User: The target is the iron-sulfur cluster repair protein DnrN from Porphyromonas macacae: MDYVLKIYHRNWKAGALKIKDLAHKVAEVHGETHPELLEVRDLFDAALTALEEHLIKKNRYFSPISMNWCRPWRTKHPYRSSTAAVISFPIAVMEDDHEAEGERFKYMRKITNGFTAPQDGCASYRLLMEELDRFEQHLHRHIHLENNLIFPQAIELQNSHMAS

The starting design is a 76-residue minibinder: DDDDEDLTPAERALLRRLRAQFKAFSDMIAAVRAAAGGGEEDRERAEALILQIILQALQQSSQMLFFAMFGPFSNQ

Co-folded model of the target and the binder:
Amino acid sequence: MDYVLKIYHRNWKAGALKIKDLAHKVAEVHGETHPELLEVRDLFDAALTALEEHLIKKNRYFSPISMNWCRPWRTKHPYRSSTAAVISFPIAVMEDDHEAEGERFKYMRKITNGFTAPQDGCASYRLLMEELDRFEQHLHRHIHLENNLIFPQAIELQNSHMAS
Amino acid sequence: DDDDEDLTPAERALLRRLRAQFKAFSDMIAAVRAAAGGGEEDRERAEALILQIILQALQQSSQMLFFAMFGPFSNQ
């Protein structure tokens, strides 16, 4: 199972990079006729960069072993109070990232008229629209469950054990 | 569960596991607090362990969710 998780982590990048490559190719072929594809290309590039940074931040902030990100907080918030403050800030950072990613894909959907390929679009254009739509659906489910299940559950763990 | 009609049966099973995990983490925290001595050093140790348990819960749950949501973009 541990080996399977490592393979899945590597393989999601490969799939996302295929969508990136497709967005670049479609923008090259159709971007003069459909300039919104240049924006789609650039927005998806930014989305992958932001998602990678999001995962790095999550691993850094939620690592019980490292706790390196806690050092500035420990200096400003003495240890006896650190549990109460420590998880709220990284959770808020993750929620801000989620909002930014959601808005990025909302804008991509708007400028492509709902991820709809035009009549003169080739098969690659239609595939790109389908893959972006699917990617956004999975992103929305991730954001929804993390914001509305995982983070509130962690806050509940903190709150149920903070008394006095 | 009835309120999450967009979720697949596999996603609902994942949610049940996640909720059970958080219950287990909550029980671990309660046990750490119950076993803590009354001295200030003992309380500080207990709070450090509790923080580690909460961070483990966040890390483990968020990684499992990311894997479930973005694993389908693998090479099939």
């Amino acid at each position: 199972m541990d080996y399977v998780l490592k393979i899945y982590h590597r393989n999601w990048k490969a799939g996302a990079l295929k969508i990136k490559d497709l967005a670049h190719k479609v923008a090259e072929v159709h971007g003069e006729t459909h300039p919104e594809l240049l924006e789609v290309r650039d927005l998806f590039d930014a989305a992958l960069t932001a998602l990678e940074e999001h995962l790095i931040k999550k691993n850094r902030y939620f690592s019980p072993i490292s706790m390196n990100w806690c050092r500035p907080w420990r200096t400003k918030h003495p240890y006896r109070s650190s549990t109460a403050a420590v998880i709220s800030f990284p959770i808020a950072v993750m929620e801000d990232d989620h909002e930014a990613e959601g808005e990025r894909f909302k804008y991509m959907r708007k400028i492509t008229n709902g991820f709809t390929a035009p009549q003169d679009g080739c098969a690659s254009y239609r595939l790109l629209m389908e893959e972006l739509d699917r990617f956004e659906q999975h992103l929305h489910r991730h954001i929804h469950l993390e914001n509305n299940l995982i983070f509130p559950q962690a806050i509940e763990l903190q709150n149920s054990h903070m008394a006095s | 569960d009835d309120d999450d009609e967009d979720l697949t049966p596999a996603e609902r099973a994942l949610l049940r596991r996640l909720r059970a995990q958080f219950k287990a983490f909550s029980d671990m925290i309660a046990a750490v607090r119950a076993a803590a001595g009354g001295g200030e050093e003992d309380r500080e140790r207990a709070e450090a362990l509790i923080l580690q348990i909460i961070l483990q819960a966040l890390q483990q749950s968020s990684q499992m969710l990311f894997f479930a949501m973005f694993g389908p973009f693998s090479n099939q």

Where does it sit?

Expert: Its second helix follows a largely hydrophobic surface, from target Met67 and Phe62 to Trp12 and Phe135. Its first helix rests on the target stretch from Arg141 to His161. All structures and outcomes here are computed, not measured. Each trial mutates the template, the best binder so far.

User: What about S62P, F67E, F70L and F73I together? Binder Ser62 hydrogen-bonds to target Glu146, while the phenylalanines touch target residues including Tyr8, Phe135 and His138.

Expert: The combination is expected to reduce affinity greatly. No reliable pose emerges. Proline may disrupt the helix as aromatic packing is lost, but the effects cannot be separated.

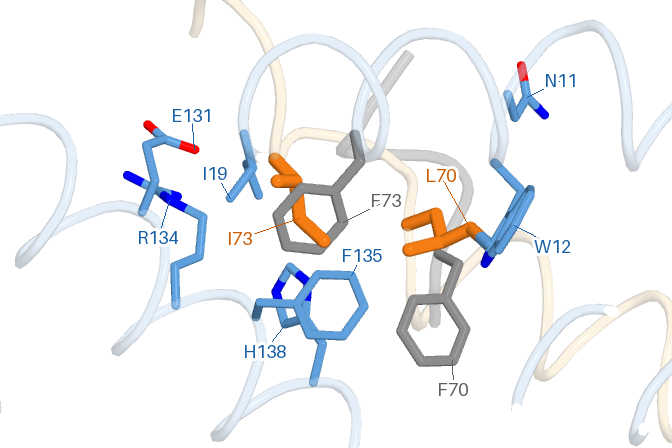
F73I and F70L near target Phe135 and His138, with old side chains gray, new ones orange and target residues blue. These views use one predicted model apiece and draw its polar contacts as dashes; the text counts only contacts that most of the models share.

User: And S26I, L55F, L58Y and F70V? Binder Ser26 grazes target Leu157, both leucines meet target Phe62, and binder Phe70 lies against target Phe135 and Leu139.

Expert: This design is far inferior by the score. It cannot be placed with confidence, so contacts cannot explain why.

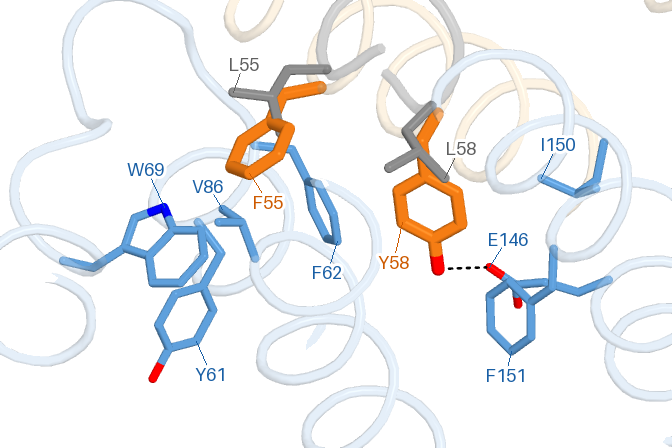
L58Y and L55F near target Phe62, Val86 and Phe151.

User: What does F73I do alone? Binder Phe73 contacts target Ile19, Arg134, Phe135 and His138.

Expert: It is expected to reduce affinity. Isoleucine makes no lasting contact here, probably leaving the ring's patch uncovered.

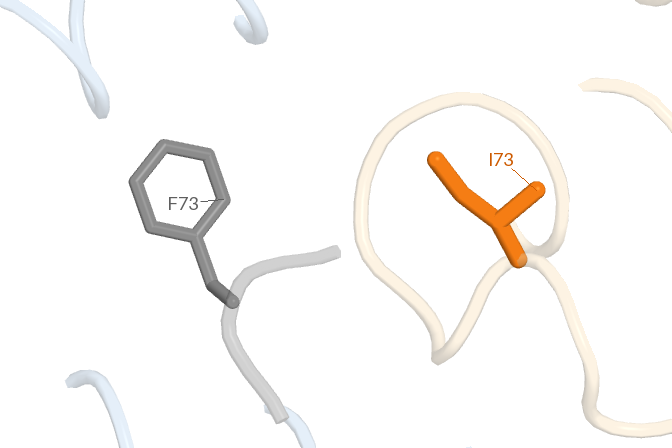
F73I, with the old binder laid onto the new pose.

User: How about R33H with E47W? Binder Arg33 hydrogen-bonds to the backbone of target His161, and binder Glu47 brushes target Tyr79.

Expert: The pair is inferior by the score. Tryptophan reaches target Trp73, Tyr79 and Met162, but histidine loses the hydrogen bond, which may outweigh the added packing.

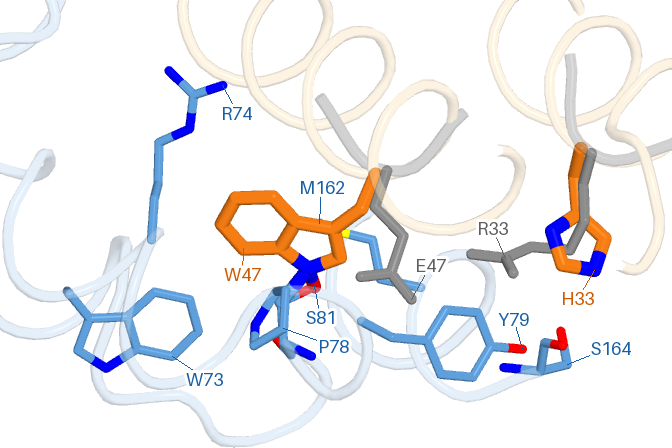
E47W and R33H near target Trp73, Tyr79 and Met162.

User: And L58Y? Binder Leu58 sits among target Phe62, Phe151 and Ala154.

Expert: That mutation is expected to reduce affinity sharply. Tyrosine adds a hydrogen bond to target Glu146, yet binder Ile54 and Leu65 lose contacts. The larger, more polar group probably unsettles its neighbors.

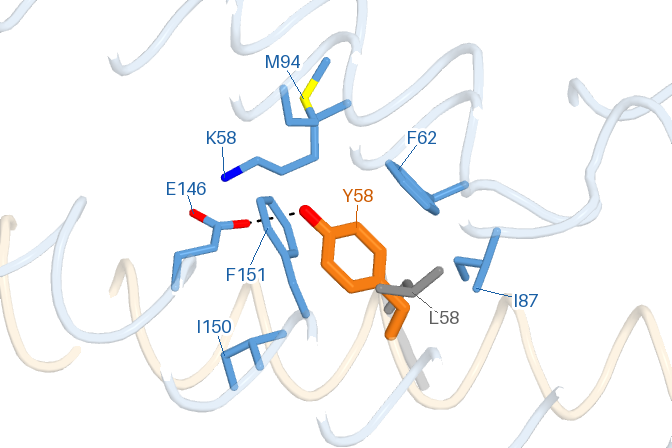
L58Y among target Phe62, Glu146 and Phe151.

User: What about Q56M and S61F? Binder Gln56 skims target Pro64, and binder Ser61 rests on target Ile150.

Expert: By the score, the result is far inferior. Methionine meets target Pro64 and phenylalanine stays on target Ile150, but binder Leu18, Phe22 and Leu65 lose contacts, suggesting crowding.

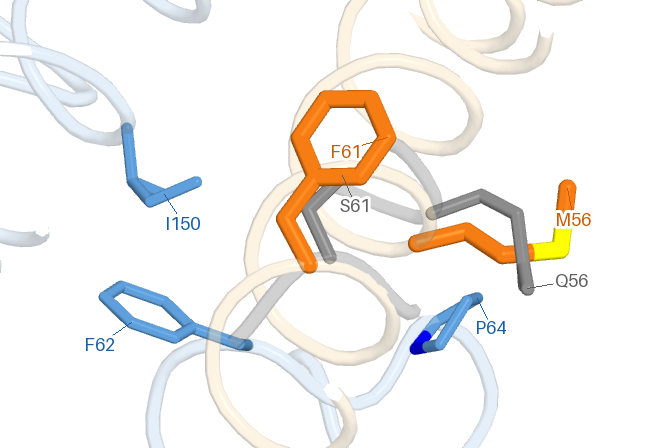
Q56M and S61F near target Phe62, Pro64 and Ile150.

User: And S61F alone, replacing that serine against target Ile150?

Expert: It too is far inferior by the score. The ring finds no new partner. Space may be tight, though the contacts do not explain so large a loss.

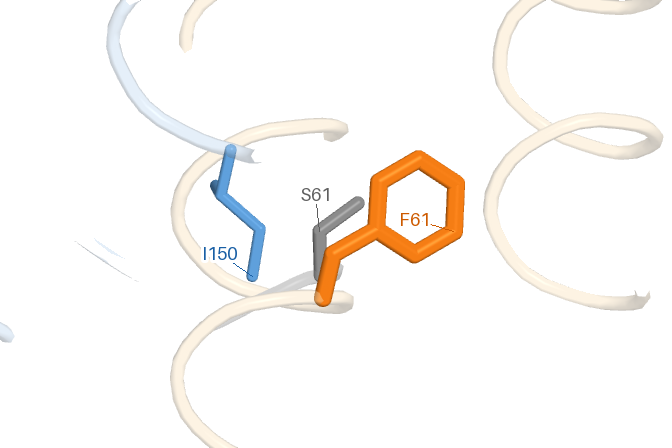
S61F beside target Ile150.

User: What of E44Q? Binder Glu44, in the second helix, has no stable target contact.

Expert: Predicted affinity is essentially unchanged, and the template stays. Glutamine also remains off the interface, where charge seems to matter little.

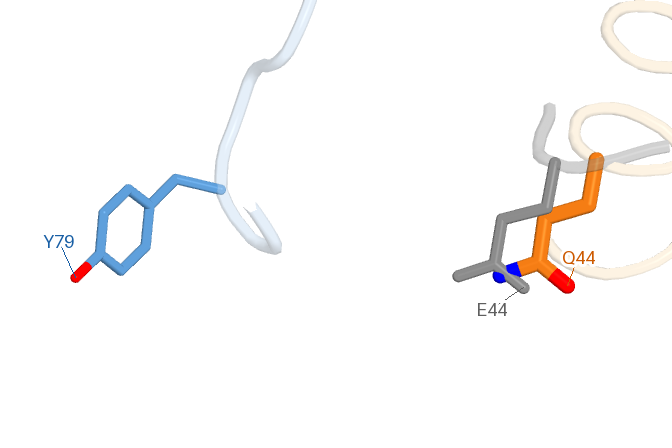
E44Q near target Tyr79.

User: How does F22M fare? Binder Phe22, in the first helix, covers target Ile150, Gln153, Ala154 and Leu157.

Expert: It is expected to reduce affinity. Methionine keeps only target Gln153 and Leu157, probably because it lacks the ring's breadth.

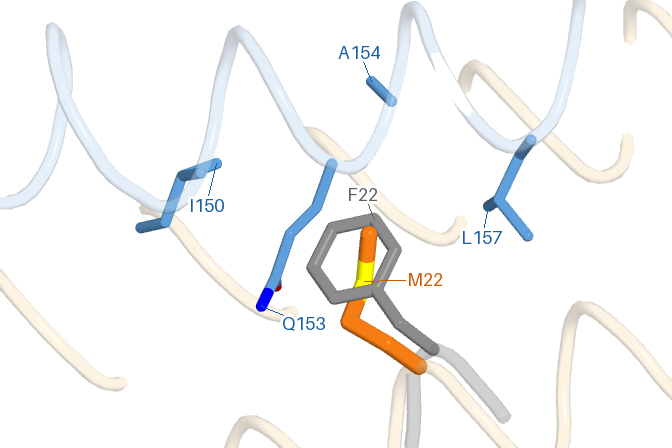
F22M near target Ile150, Gln153, Ala154 and Leu157.

User: And F22L, on the same patch?

Expert: Leucine is far inferior by the score. It retains only target Gln153, suggesting that this position needs reach as well as hydrophobicity.

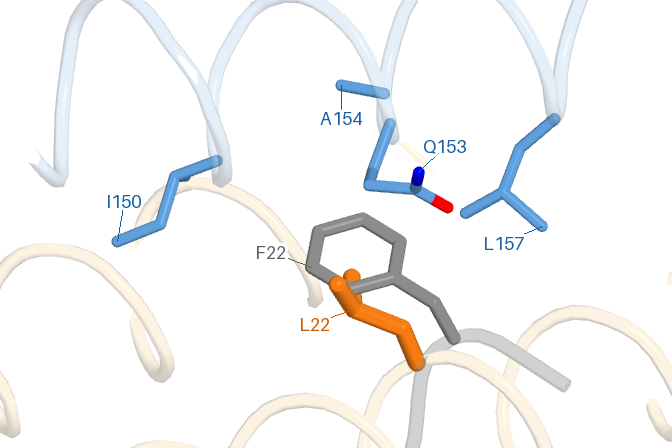
F22L near target Ile150, Gln153, Ala154 and Leu157.

User: What about A48I with S74F? Binder Ala48 grazes target Tyr79, and binder Ser74 touches target Asn11.

Expert: This trial is expected to enhance affinity, and both mutations enter the template. Isoleucine has no steady partner, while phenylalanine lies against target Tyr8, Asn11 and Trp12. Aromatic packing is a plausible reason, though neither mutation is tested alone.

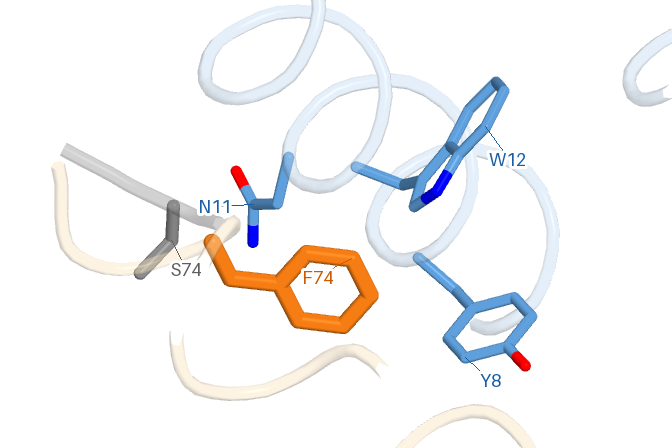
S74F near target Tyr8, Asn11 and Trp12.

User: And P72Q with F73V? Both old residues touch target His138, and the ring also reaches target Ile19, Arg134 and Phe135.

Expert: They are inferior by the score. Glutamine hardly reaches the target, and valine keeps only target Arg134 and His138. Lost hydrophobic coverage may be responsible.

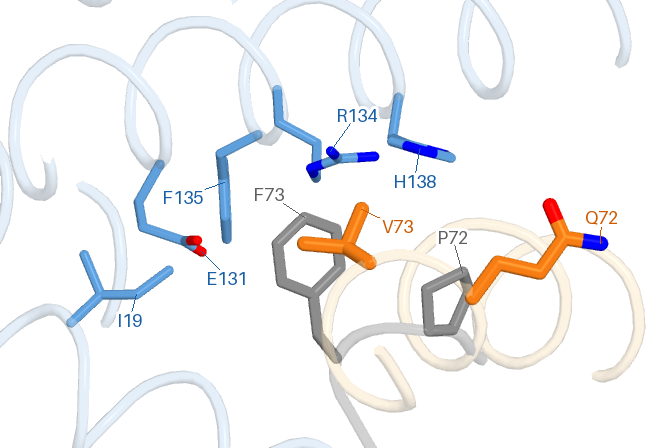
F73V and P72Q near target Ile19, Phe135 and His138.

User: What about L7F and P72A? Binder Leu7, in a loop, lacks a steady partner, and binder Pro72 leans on target His138.

Expert: The design is comparable by the score, so neither is kept. Phenylalanine gains target Arg141 and Leu145 while alanine loses contact. These changes may cancel, or both may be minor.

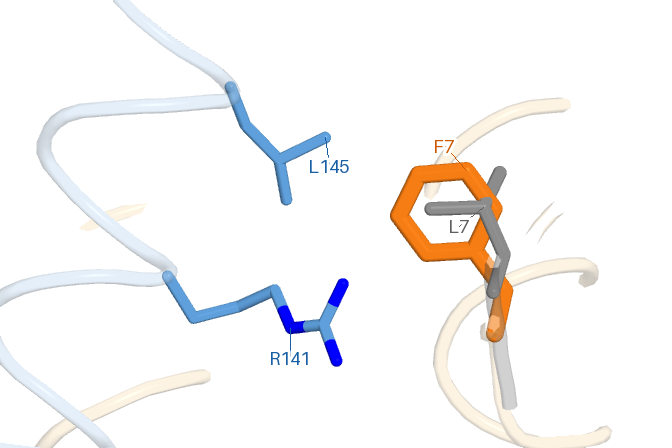
L7F near target Arg141 and Leu145.

User: How about L55Y? Binder Leu55 nestles against target Phe62, Ser63, Pro64 and Met67.

Expert: Tyrosine is expected to reduce affinity. It hydrogen-bonds to the backbone of target Val86, but binder Pro72, Phe74 and Gln76 lose contacts. Its bulk may shift the helix.

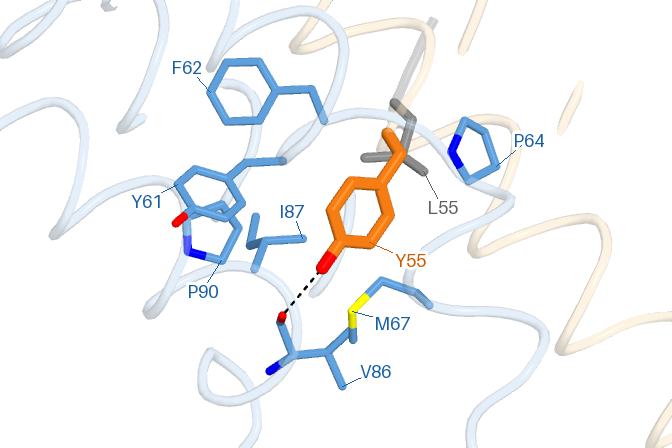
L55Y near target Phe62, Met67 and Val86.

User: And L15I? Binder Leu15, in the first helix, touches target Leu145 and Leu149.

Expert: It is superior by the score and becomes the template. Isoleucine keeps both partners, and binder Leu18 regains contact with target Leu149. Branching nearer the backbone may fit these leucines better.

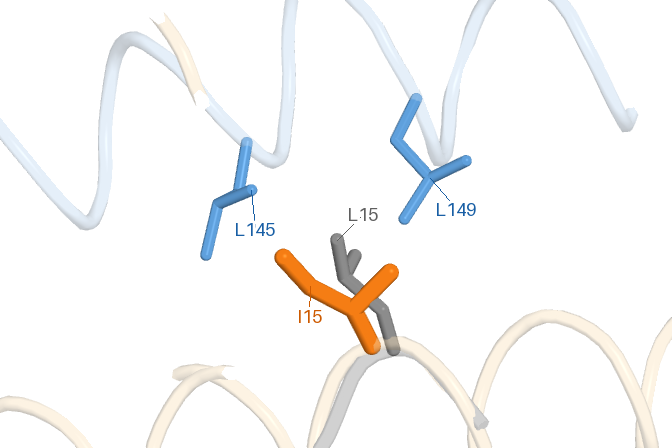
L15I beside target Leu145 and Leu149.

User: What about L7S, S62T, F66W and F73I? In this template, binder Leu7 touches target Arg141, and binder Ser62 hydrogen-bonds to target Lys58 and Glu146. Binder Phe66 meets target Trp12, Leu55 and His142, while binder Phe73 still spans target Ile19, Arg134, Phe135 and His138.

Expert: Together they are expected to enhance affinity, and all are kept. Binder Ser7 loses contact. Threonine trades the hydrogen bonds for packing against target Lys58, Phe62, Glu146 and Ile150, and tryptophan offers a larger ring to the same partners. Fuller packing may explain the gain, but no mutation can be credited alone.

Binder Ile73 keeps only target Arg134 and His138. It was unfavorable alone, but may be tolerated now because binder Phe74 covers target Ile19 and Phe135.

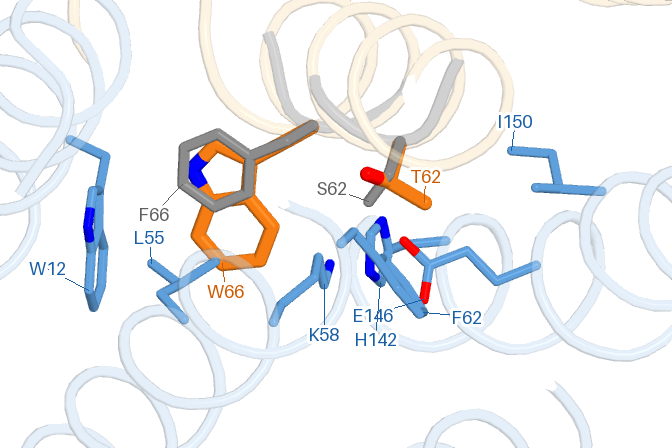
F66W and S62T near target Trp12, Lys58, His142 and Glu146.

User: Which design is best overall?

Expert: That one, carrying L7S, L15I, A48I, S62T, F66W, F73I and S74F. It is far superior to the start by the score, and its interface is confidently predicted.

Its sequence is: DDDDEDSTPAERALIRRLRAQFKAFSDMIAAVRAAAGGGEEDRERAEILILQIILQALQQSTQMLWFAMFGPIFNQ

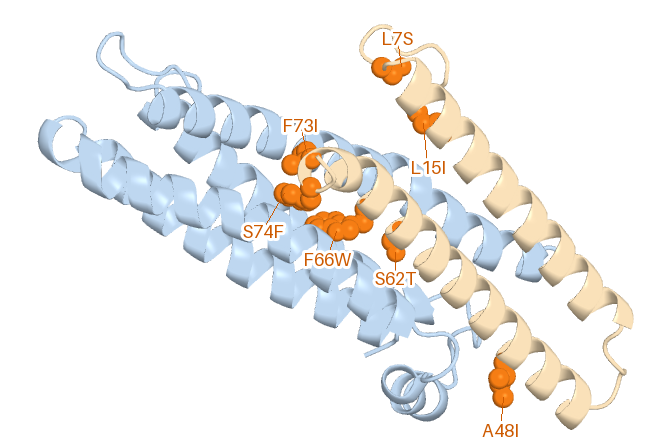
The final complex, with the target pale blue, the binder pale orange and side chains that differ from the start as orange spheres.

User: What does this target want from a binder?

Expert: The predictions favor closely fitted hydrophobic packing along both binder helices. On the first, they prefer isoleucine at 15 and the broad ring of Phe22. Binder Glu11 retains a salt bridge to target Arg141, and binder Arg33 a hydrogen bond to target His161, though neither is tested alone.

On the binder's second helix, they favor leucines at 55 and 58 around target Phe62, followed by small residues, Ser61 and Thr62. Binder aromatics Trp66, Phe70 and Phe74 then cover the surface around target Trp12, Phe135 and His142. Support for these rings and the threonine comes only from combined mutations.

The predictions argue against tyrosine at binder 55 or 58, phenylalanine at 61, replacing the ring at 22, and shrinking 73 while its patch is otherwise uncovered. An added hydrogen bond does not appear to make up for disturbed packing.